User: What surface does this 75-residue minibinder cover on its target, a ChrR-like cupin domain-containing protein?

Target: MPKIFPGLGALDLAAVTFEPFRHGVEIARLSGEGDKGETALLRYAPGASVPMHEHTGLETILVLSGSQSDDDGTYRAGDLVLNHPGSRHRVWSEEGCTVLISWAAPVRILGEG

Starting binder: SAERDFFDLMQRVLGLLAEVAEGGRSRREKRRLRRRAERAFRRFRRRHPGDIGLVRVARAIERYIMALMRALINA

Predicted structure:
Amino acid sequence: MPKIFPGLGALDLAAVTFEPFRHGVEIARLSGEGDKGETALLRYAPGASVPMHEHTGLETILVLSGSQSDDDGTYRAGDLVLNHPGSRHRVWSEEGCTVLISWAAPVRILGEG
Amino acid sequence: SAERDFFDLMQRVLGLLAEVAEGGRSRREKRRLRRRAERAFRRFRRRHPGDIGLVRVARAIERYIMALMRALINA
Repeated sequence: MPKIFPGLGALDLAAVTFEPFRHGVEIARLSGEGDKGETALLRYAPGASVPMHEHTGLETILVLSGSQSDDDGTYRAGDLVLNHPGSRHRVWSEEGCTVLISWAAPVRILGEG
Repeated sequence: SAERDFFDLMQRVLGLLAEVAEGGRSRREKRRLRRRAERAFRRFRRRHPGDIGLVRVARAIERYIMALMRALINA
């Protein structure tokens, strides 16, 4: 069950450098490794989206601020989302969000459809 | 390396958070899981004192995760 934790959704990110990742999405890579798994922060601008993709390993998302949506729901600060291998979704953020994300293997983008 | 150790740290503590968020554990068991997470963060900082930027990020995440676990335990 999602919980909202006042005063905790504002992670101090002043020391973190974000760089472009996808259209409307920035990344701050924390673990730095490529195809073996990675932990990062993702920051979605309002209205940004990621096309349909398949998770090839376990992906764990902790929403730190704002909200993130897929076809199954909208997840807000404090929500933990587990995306199991083989699952697919497209993701968007109407208001923008920052999430902590850790994935065991890179996702496979399935197309703009 | 510090980056690899940071990845391992996150996998461990996010797993502990998932366990605290699941049903079926006592409050005492959840507190033990939270203490394990706290120790993991402390161990990372001890092993990588020179990685000031990454340690600062880890402390910020620790504050958030520890507070989230506490709220889940007390709910």

Model: It covers a largely hydrophobic face made of strands and neighbouring loops. Binder helices 1 and 3 lie across target strand residues such as Leu62, Leu64, Leu80 and Leu100, reaching the loops at Phe5, Leu8 and Leu30. All structures and effects discussed here are computed predictions, plausible but untested by experiment.

User: Does the binder mutation A75W gain or lose affinity for the target?

Model: It is predicted to lose affinity. Position 75 is the binder's last residue, in a loop, and neither alanine nor tryptophan holds a lasting contact with the target. The contacts do not explain the loss. The starting binder remains the parent sequence, on which the next mutant is built.

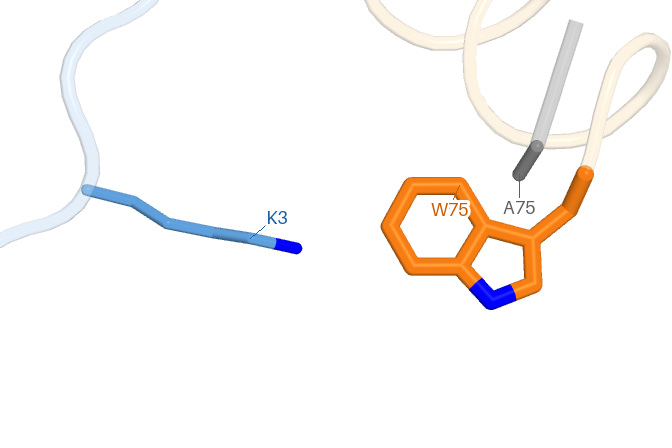
A75W near target Lys3, with the old side chain gray, the new one orange and the target residue blue. Throughout, dashed lines are the polar contacts of just the one model drawn; some don't hold up in repeat predictions, and the text doesn't count them.

User: Would you expect E3S with Y64S to help the binder engage?

Model: No, the pair should hinder engagement severely. In the parent sequence, Glu3 on helix 1 rests against target Ser31. Tyr64 on helix 3 meets target Leu8, Leu62 and Leu64 and hydrogen-bonds to the backbone of Val63 and Gly78. The mutant cannot be placed reliably on the target. Serine is probably too short to replace tyrosine's ring and hydroxyl, although the two mutations are not separated here.

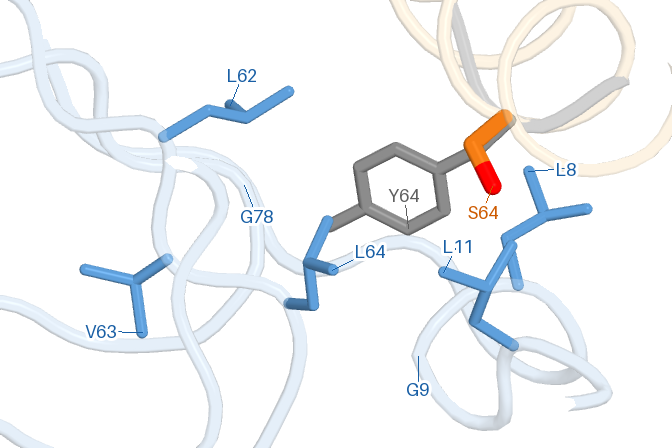
Y64S laid onto the earlier pose, with target Leu8, Leu62, Val63, Leu64 and Gly78.

User: Would A71R make it bind any differently from the parent sequence?

Model: Yes, more strongly in the prediction, so Arg71 is carried forward. Neither the old alanine nor the new arginine on helix 3 touches the target consistently in this comparison, which leaves the gain unexplained.

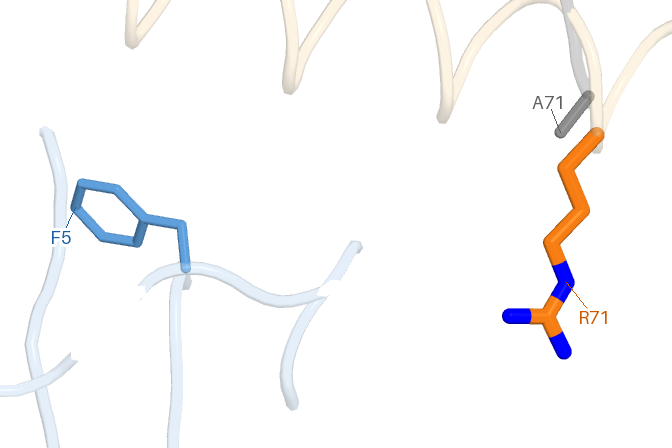
A71R beside target Phe5.

User: Does the I52R and M69F mutant bind more tightly?

Model: No, modelled binding is weaker, and both are dropped. These helix 3 positions make no steady contact before or after. Elsewhere, target Leu62 gains binder Leu68 as a partner and loses binder Leu17. That could reflect a shift in how the helices sit, but neither mutation can be singled out.

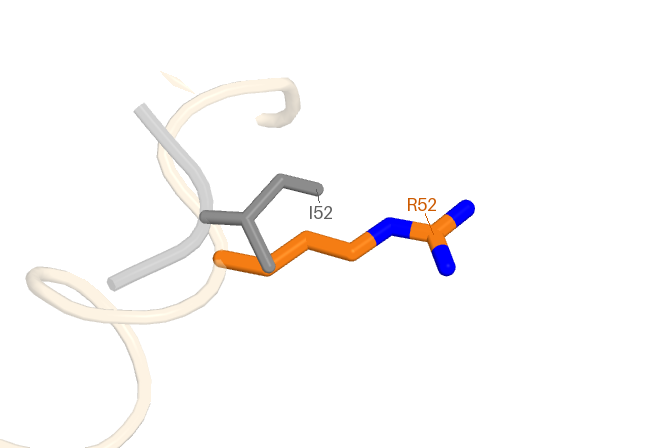
I52R, with no target residue close enough to draw.

User: Does F44Y with I61L reduce binding?

Model: No, it increases predicted binding, and both join the parent sequence. Position 44 on helix 2 stays off the interface. On helix 3, Ile61 touches target Leu100, whereas Leu61 reaches target Leu64 too. Binder Leu14 also picks up target Leu100, and binder Leu54 picks up target Leu30. Leucine branches farther from the backbone and may fit this patch better, though Tyr44 could contribute.

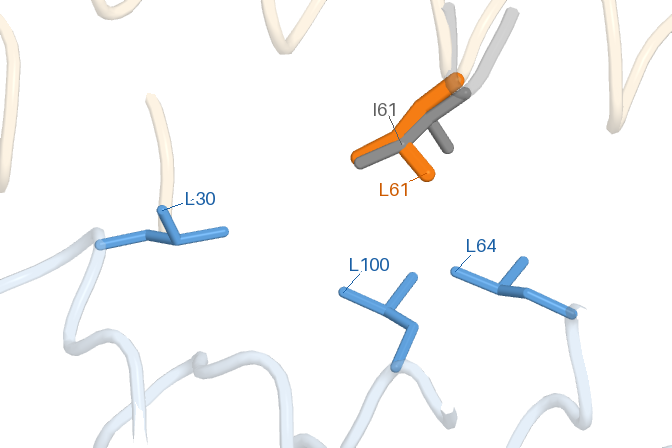
I61L among target Leu30, Leu64 and Leu100.

User: Is Y64E an improvement in binding?

Model: No, it is a large predicted regression, with no dependable bound arrangement. Binder Tyr64 lies among target leucines and hydrogen-bonds to the backbone of Val63 and Gly78. Glutamate removes the ring and would bring a charge into that greasy site, probably at a high cost in shedding water. This single mutation shows how much the model relies on Tyr64, which stays.

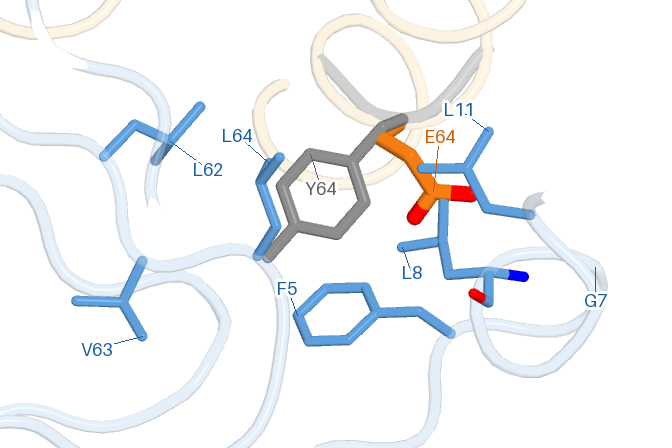
Y64E laid onto the earlier pose, with target Leu8, Leu11, Leu62, Val63 and Leu64.

User: Does the F6V and G53R mutant gain or lose affinity?

Model: It gains computed affinity and becomes the parent sequence. On helix 1, Phe6 touches target Leu30, while the smaller Val6 fits against both Leu30 and Ser31. On helix 3, Gly53 has no steady contact, and Arg53 only grazes target Ala15, Arg29 and Leu30. Valine may suit the loop's shape, and replacing glycine may steady the helix, but the credit cannot be divided.

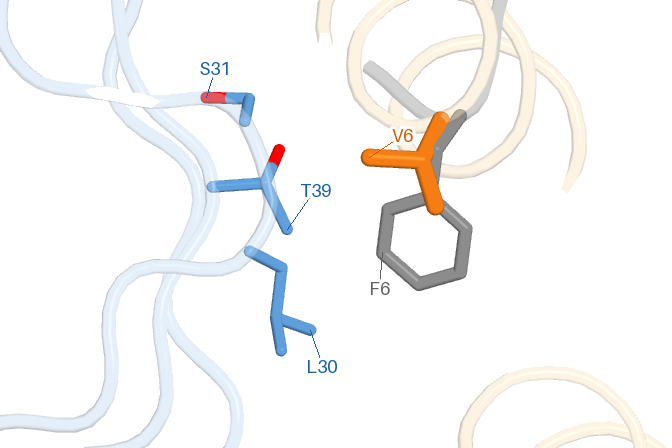
F6V with target Leu30, Ser31 and Thr39.

User: Should R34Y help the binder engage the target?

Model: No, predicted engagement seems unaffected. Position 34 sits on helix 2, where neither arginine nor tyrosine keeps in contact with the target, so a neutral result is plausible. Arg34 stays.

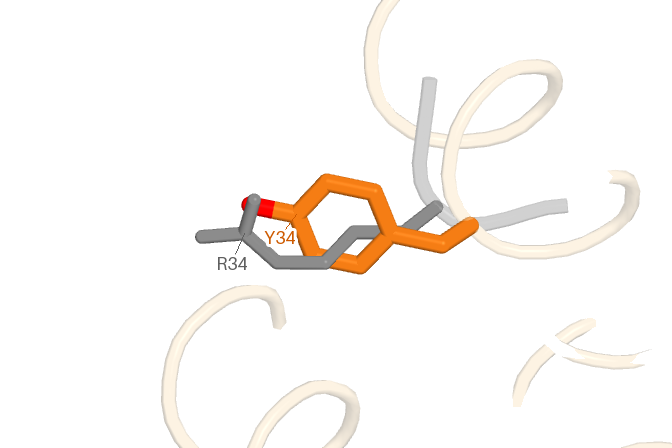
R34Y, with no target residue near enough to show.

User: Would L17A change how it binds?

Model: Yes, it is expected to bind far more weakly. Leu17 on helix 1 lies against target Leu62 and Leu80, while alanine only brushes Leu80. Shortening the side chain probably leaves a gap over these hydrophobic strand residues, and Leu17 is retained.

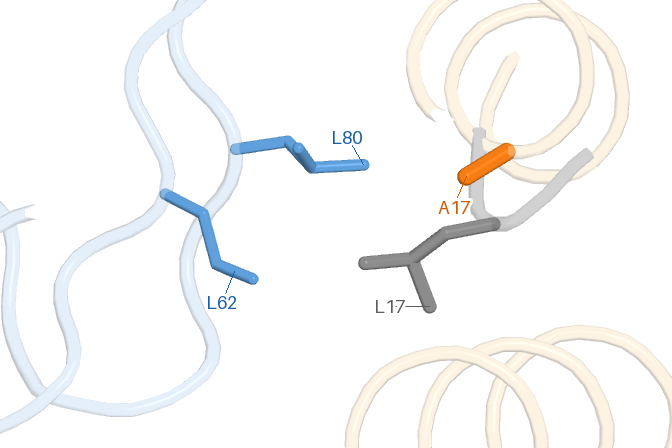
L17A facing target Leu62 and Leu80.

User: Does E3L with R53I bind more tightly than the parent sequence?

Model: No, predicted binding is much weaker, and neither is kept. Binder Glu3 touches target Ser31 and binder Arg53 skims target Ala15, Arg29 and Leu30, but the mutant's placement is too uncertain to assign new contacts. Hydrophobic replacements may suit these peripheral sites poorly, though either mutation could be responsible.

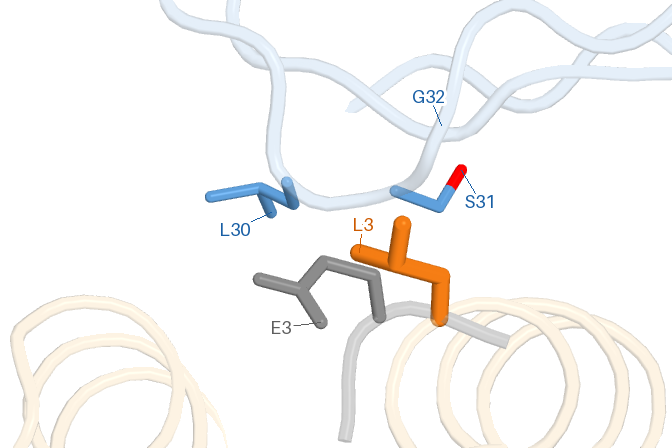
E3L near target Leu30, Ser31 and Gly32.

User: Does A67F reduce binding to the target?

Model: No, modelled binding holds. Ala67 on helix 3 just reaches target Leu8, whereas phenylalanine settles against target Phe5. Binder Leu61 and Leu68 also gain contacts in this comparison, with target Leu64 and Leu62 respectively. The added contact brings no clear benefit, so Ala67 stays.

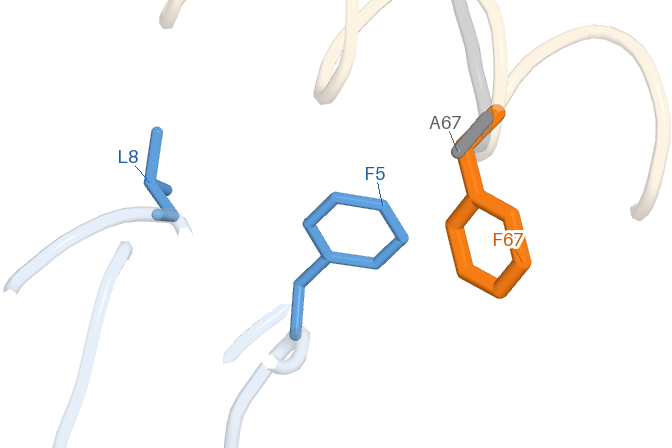
A67F with target Phe5 and Leu8.

User: Does R56K represent an improvement?

Model: No, predicted binding is neither better nor worse. Both residues lean on target Ala15 from helix 3. Each has a long chain ending in a positive charge, which probably makes them interchangeable here. The parent sequence keeps Arg56.

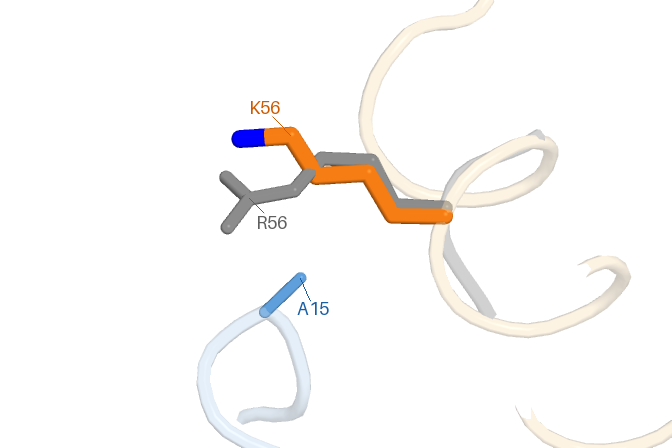
R56K beside target Ala15.

User: Does V6R gain or lose affinity?

Model: It loses a great deal of predicted affinity. Binder Val6 nestles against target Leu30 and Ser31, while arginine instead hydrogen-bonds to the Leu30 backbone. Binder Glu3 loses target Ser31, and binder Leu14 and Ile65 both lose target Leu62. The long, charged side chain may disturb the seating of both helices, a cost one hydrogen bond would not repay. Val6 stays.

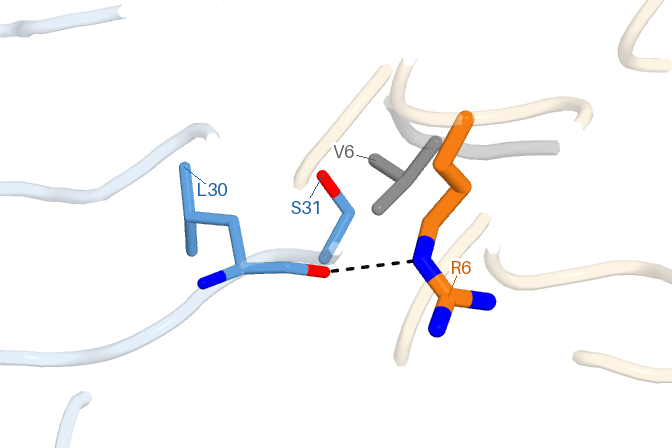
V6R next to target Leu30 and Ser31.

User: Would you expect R53Q with V57L to help?

Model: No, engagement seems unaffected in the model, and the parent sequence stands. Position 53 remains marginal, with glutamine brushing target Ala15 and Val16 where arginine brushes Ala15, Arg29 and Leu30. Further along helix 3, Leu57 keeps valine's contact with target Leu30 and adds Val16. This edge appears to tolerate the pair without rewarding it.

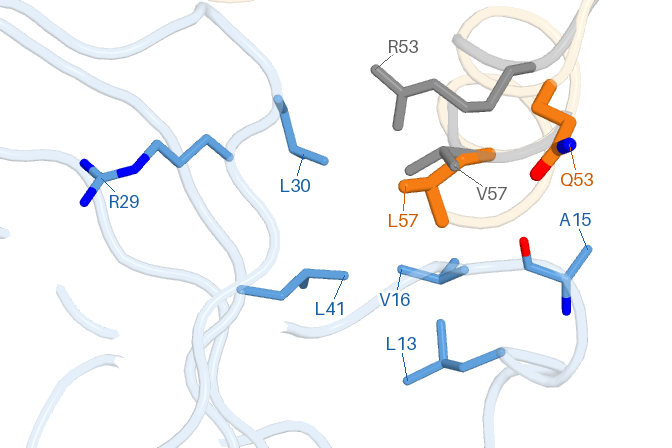
V57L and R53Q with target Ala15, Val16, Arg29 and Leu30.

User: Would L68M with A75L bind any differently?

Model: Yes, more weakly by prediction, so neither is adopted. On helix 3, Leu68 now touches target Gly78, and methionine adds target Phe5 and Leu62. Binder position 75 has no lasting contact either way. The contacts do not account for the loss. Methionine's flexibility might carry a cost, or the terminus might disfavor larger hydrophobic residues, as A75W also suggests.

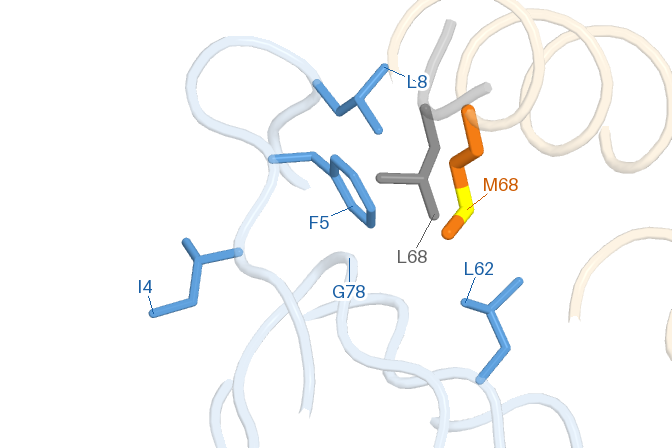
L68M with target Phe5, Leu8, Leu62 and Gly78.

User: Does the R71K mutant bind more tightly?

Model: No, computed binding is essentially unchanged, and Arg71 stays. In the current parent sequence, it lies against target Phe5 and Leu8 and hydrogen-bonds to the Pro6 backbone. Lysine holds none of these contacts, so they appear dispensable. What the two share, such as positive charge, may matter more, which would also fit arginine's advantage over alanine.

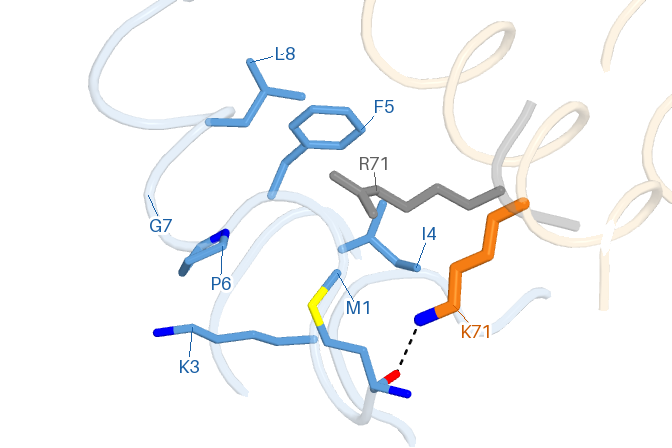
R71K near target Phe5, Pro6, Gly7 and Leu8.

User: Does V6S reduce binding?

Model: Yes, it sharply reduces predicted binding. Binder Val6 contacts target Leu30 and Ser31, while serine scarcely reaches Ser31. Binder Phe7 gains a backbone hydrogen bond to target Ser31, but binder Glu3 loses that residue, and binder Leu14 and Ile65 lose target Leu62. The same losses accompany V6R, suggesting that position 6 needs a nonpolar side chain against Leu30. Val6 is kept.

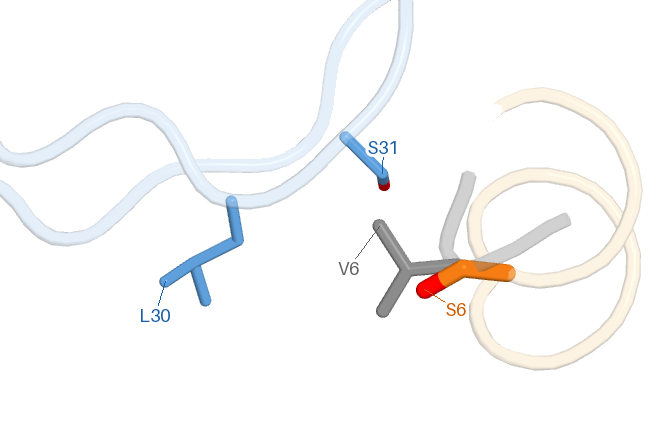
V6S next to target Leu30 and Ser31.

User: Which design is best overall?

Model: The one carrying F6V, F44Y, G53R, I61L and A71R. It is predicted to bind far better than the starting binder, and its interface is modelled with confidence.

Final binder: SAERDVFDLMQRVLGLLAEVAEGGRSRREKRRLRRRAERAFRRYRRRHPGDIRLVRVARALERYIMALMRRLINA

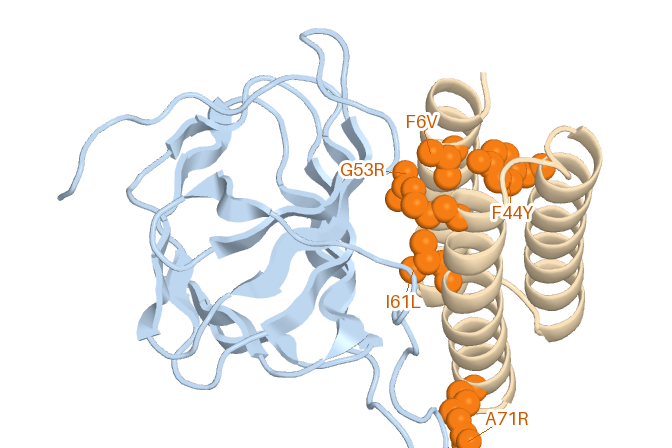
The final complex, with the target pale blue, the binder pale orange and side chains that differ from the start as orange spheres.

User: What does this target want from a binder?

Model: The predictions favor hydrophobic side chains from two helices covering its leucine-rich face. The clearest preferences are at three binder positions. Tyr64 supplies a ring against target Leu11, Leu62 and Leu64, plus hydrogen bonds to the backbone of Val63 and Gly78. Leu17 supplies enough nonpolar bulk to reach target Leu62 and Leu80. Val6 supplies a compact nonpolar group against target Leu30 and Ser31.

Around them, binder Leu14, Leu61 and Ile65 cover the patch at target Leu62 and Leu100. Binder Phe7 and Met10 add packing, and Gln11 hydrogen-bonds to target Ser102, though none of these supporting residues is tested alone. Either arginine or lysine serves at binder positions 56 and 71.

The predictions disfavor a polar or charged residue at position 6, shrinking Leu17 to alanine, and trading Tyr64's ring for a charge. With less certainty about the cause, they also disfavor making positions 3 and 53 hydrophobic together, or adding hydrophobic bulk at 75. Extra contacts at the rim bring no clear predicted gain, so preserving the fit at positions 6, 17 and 64 comes first.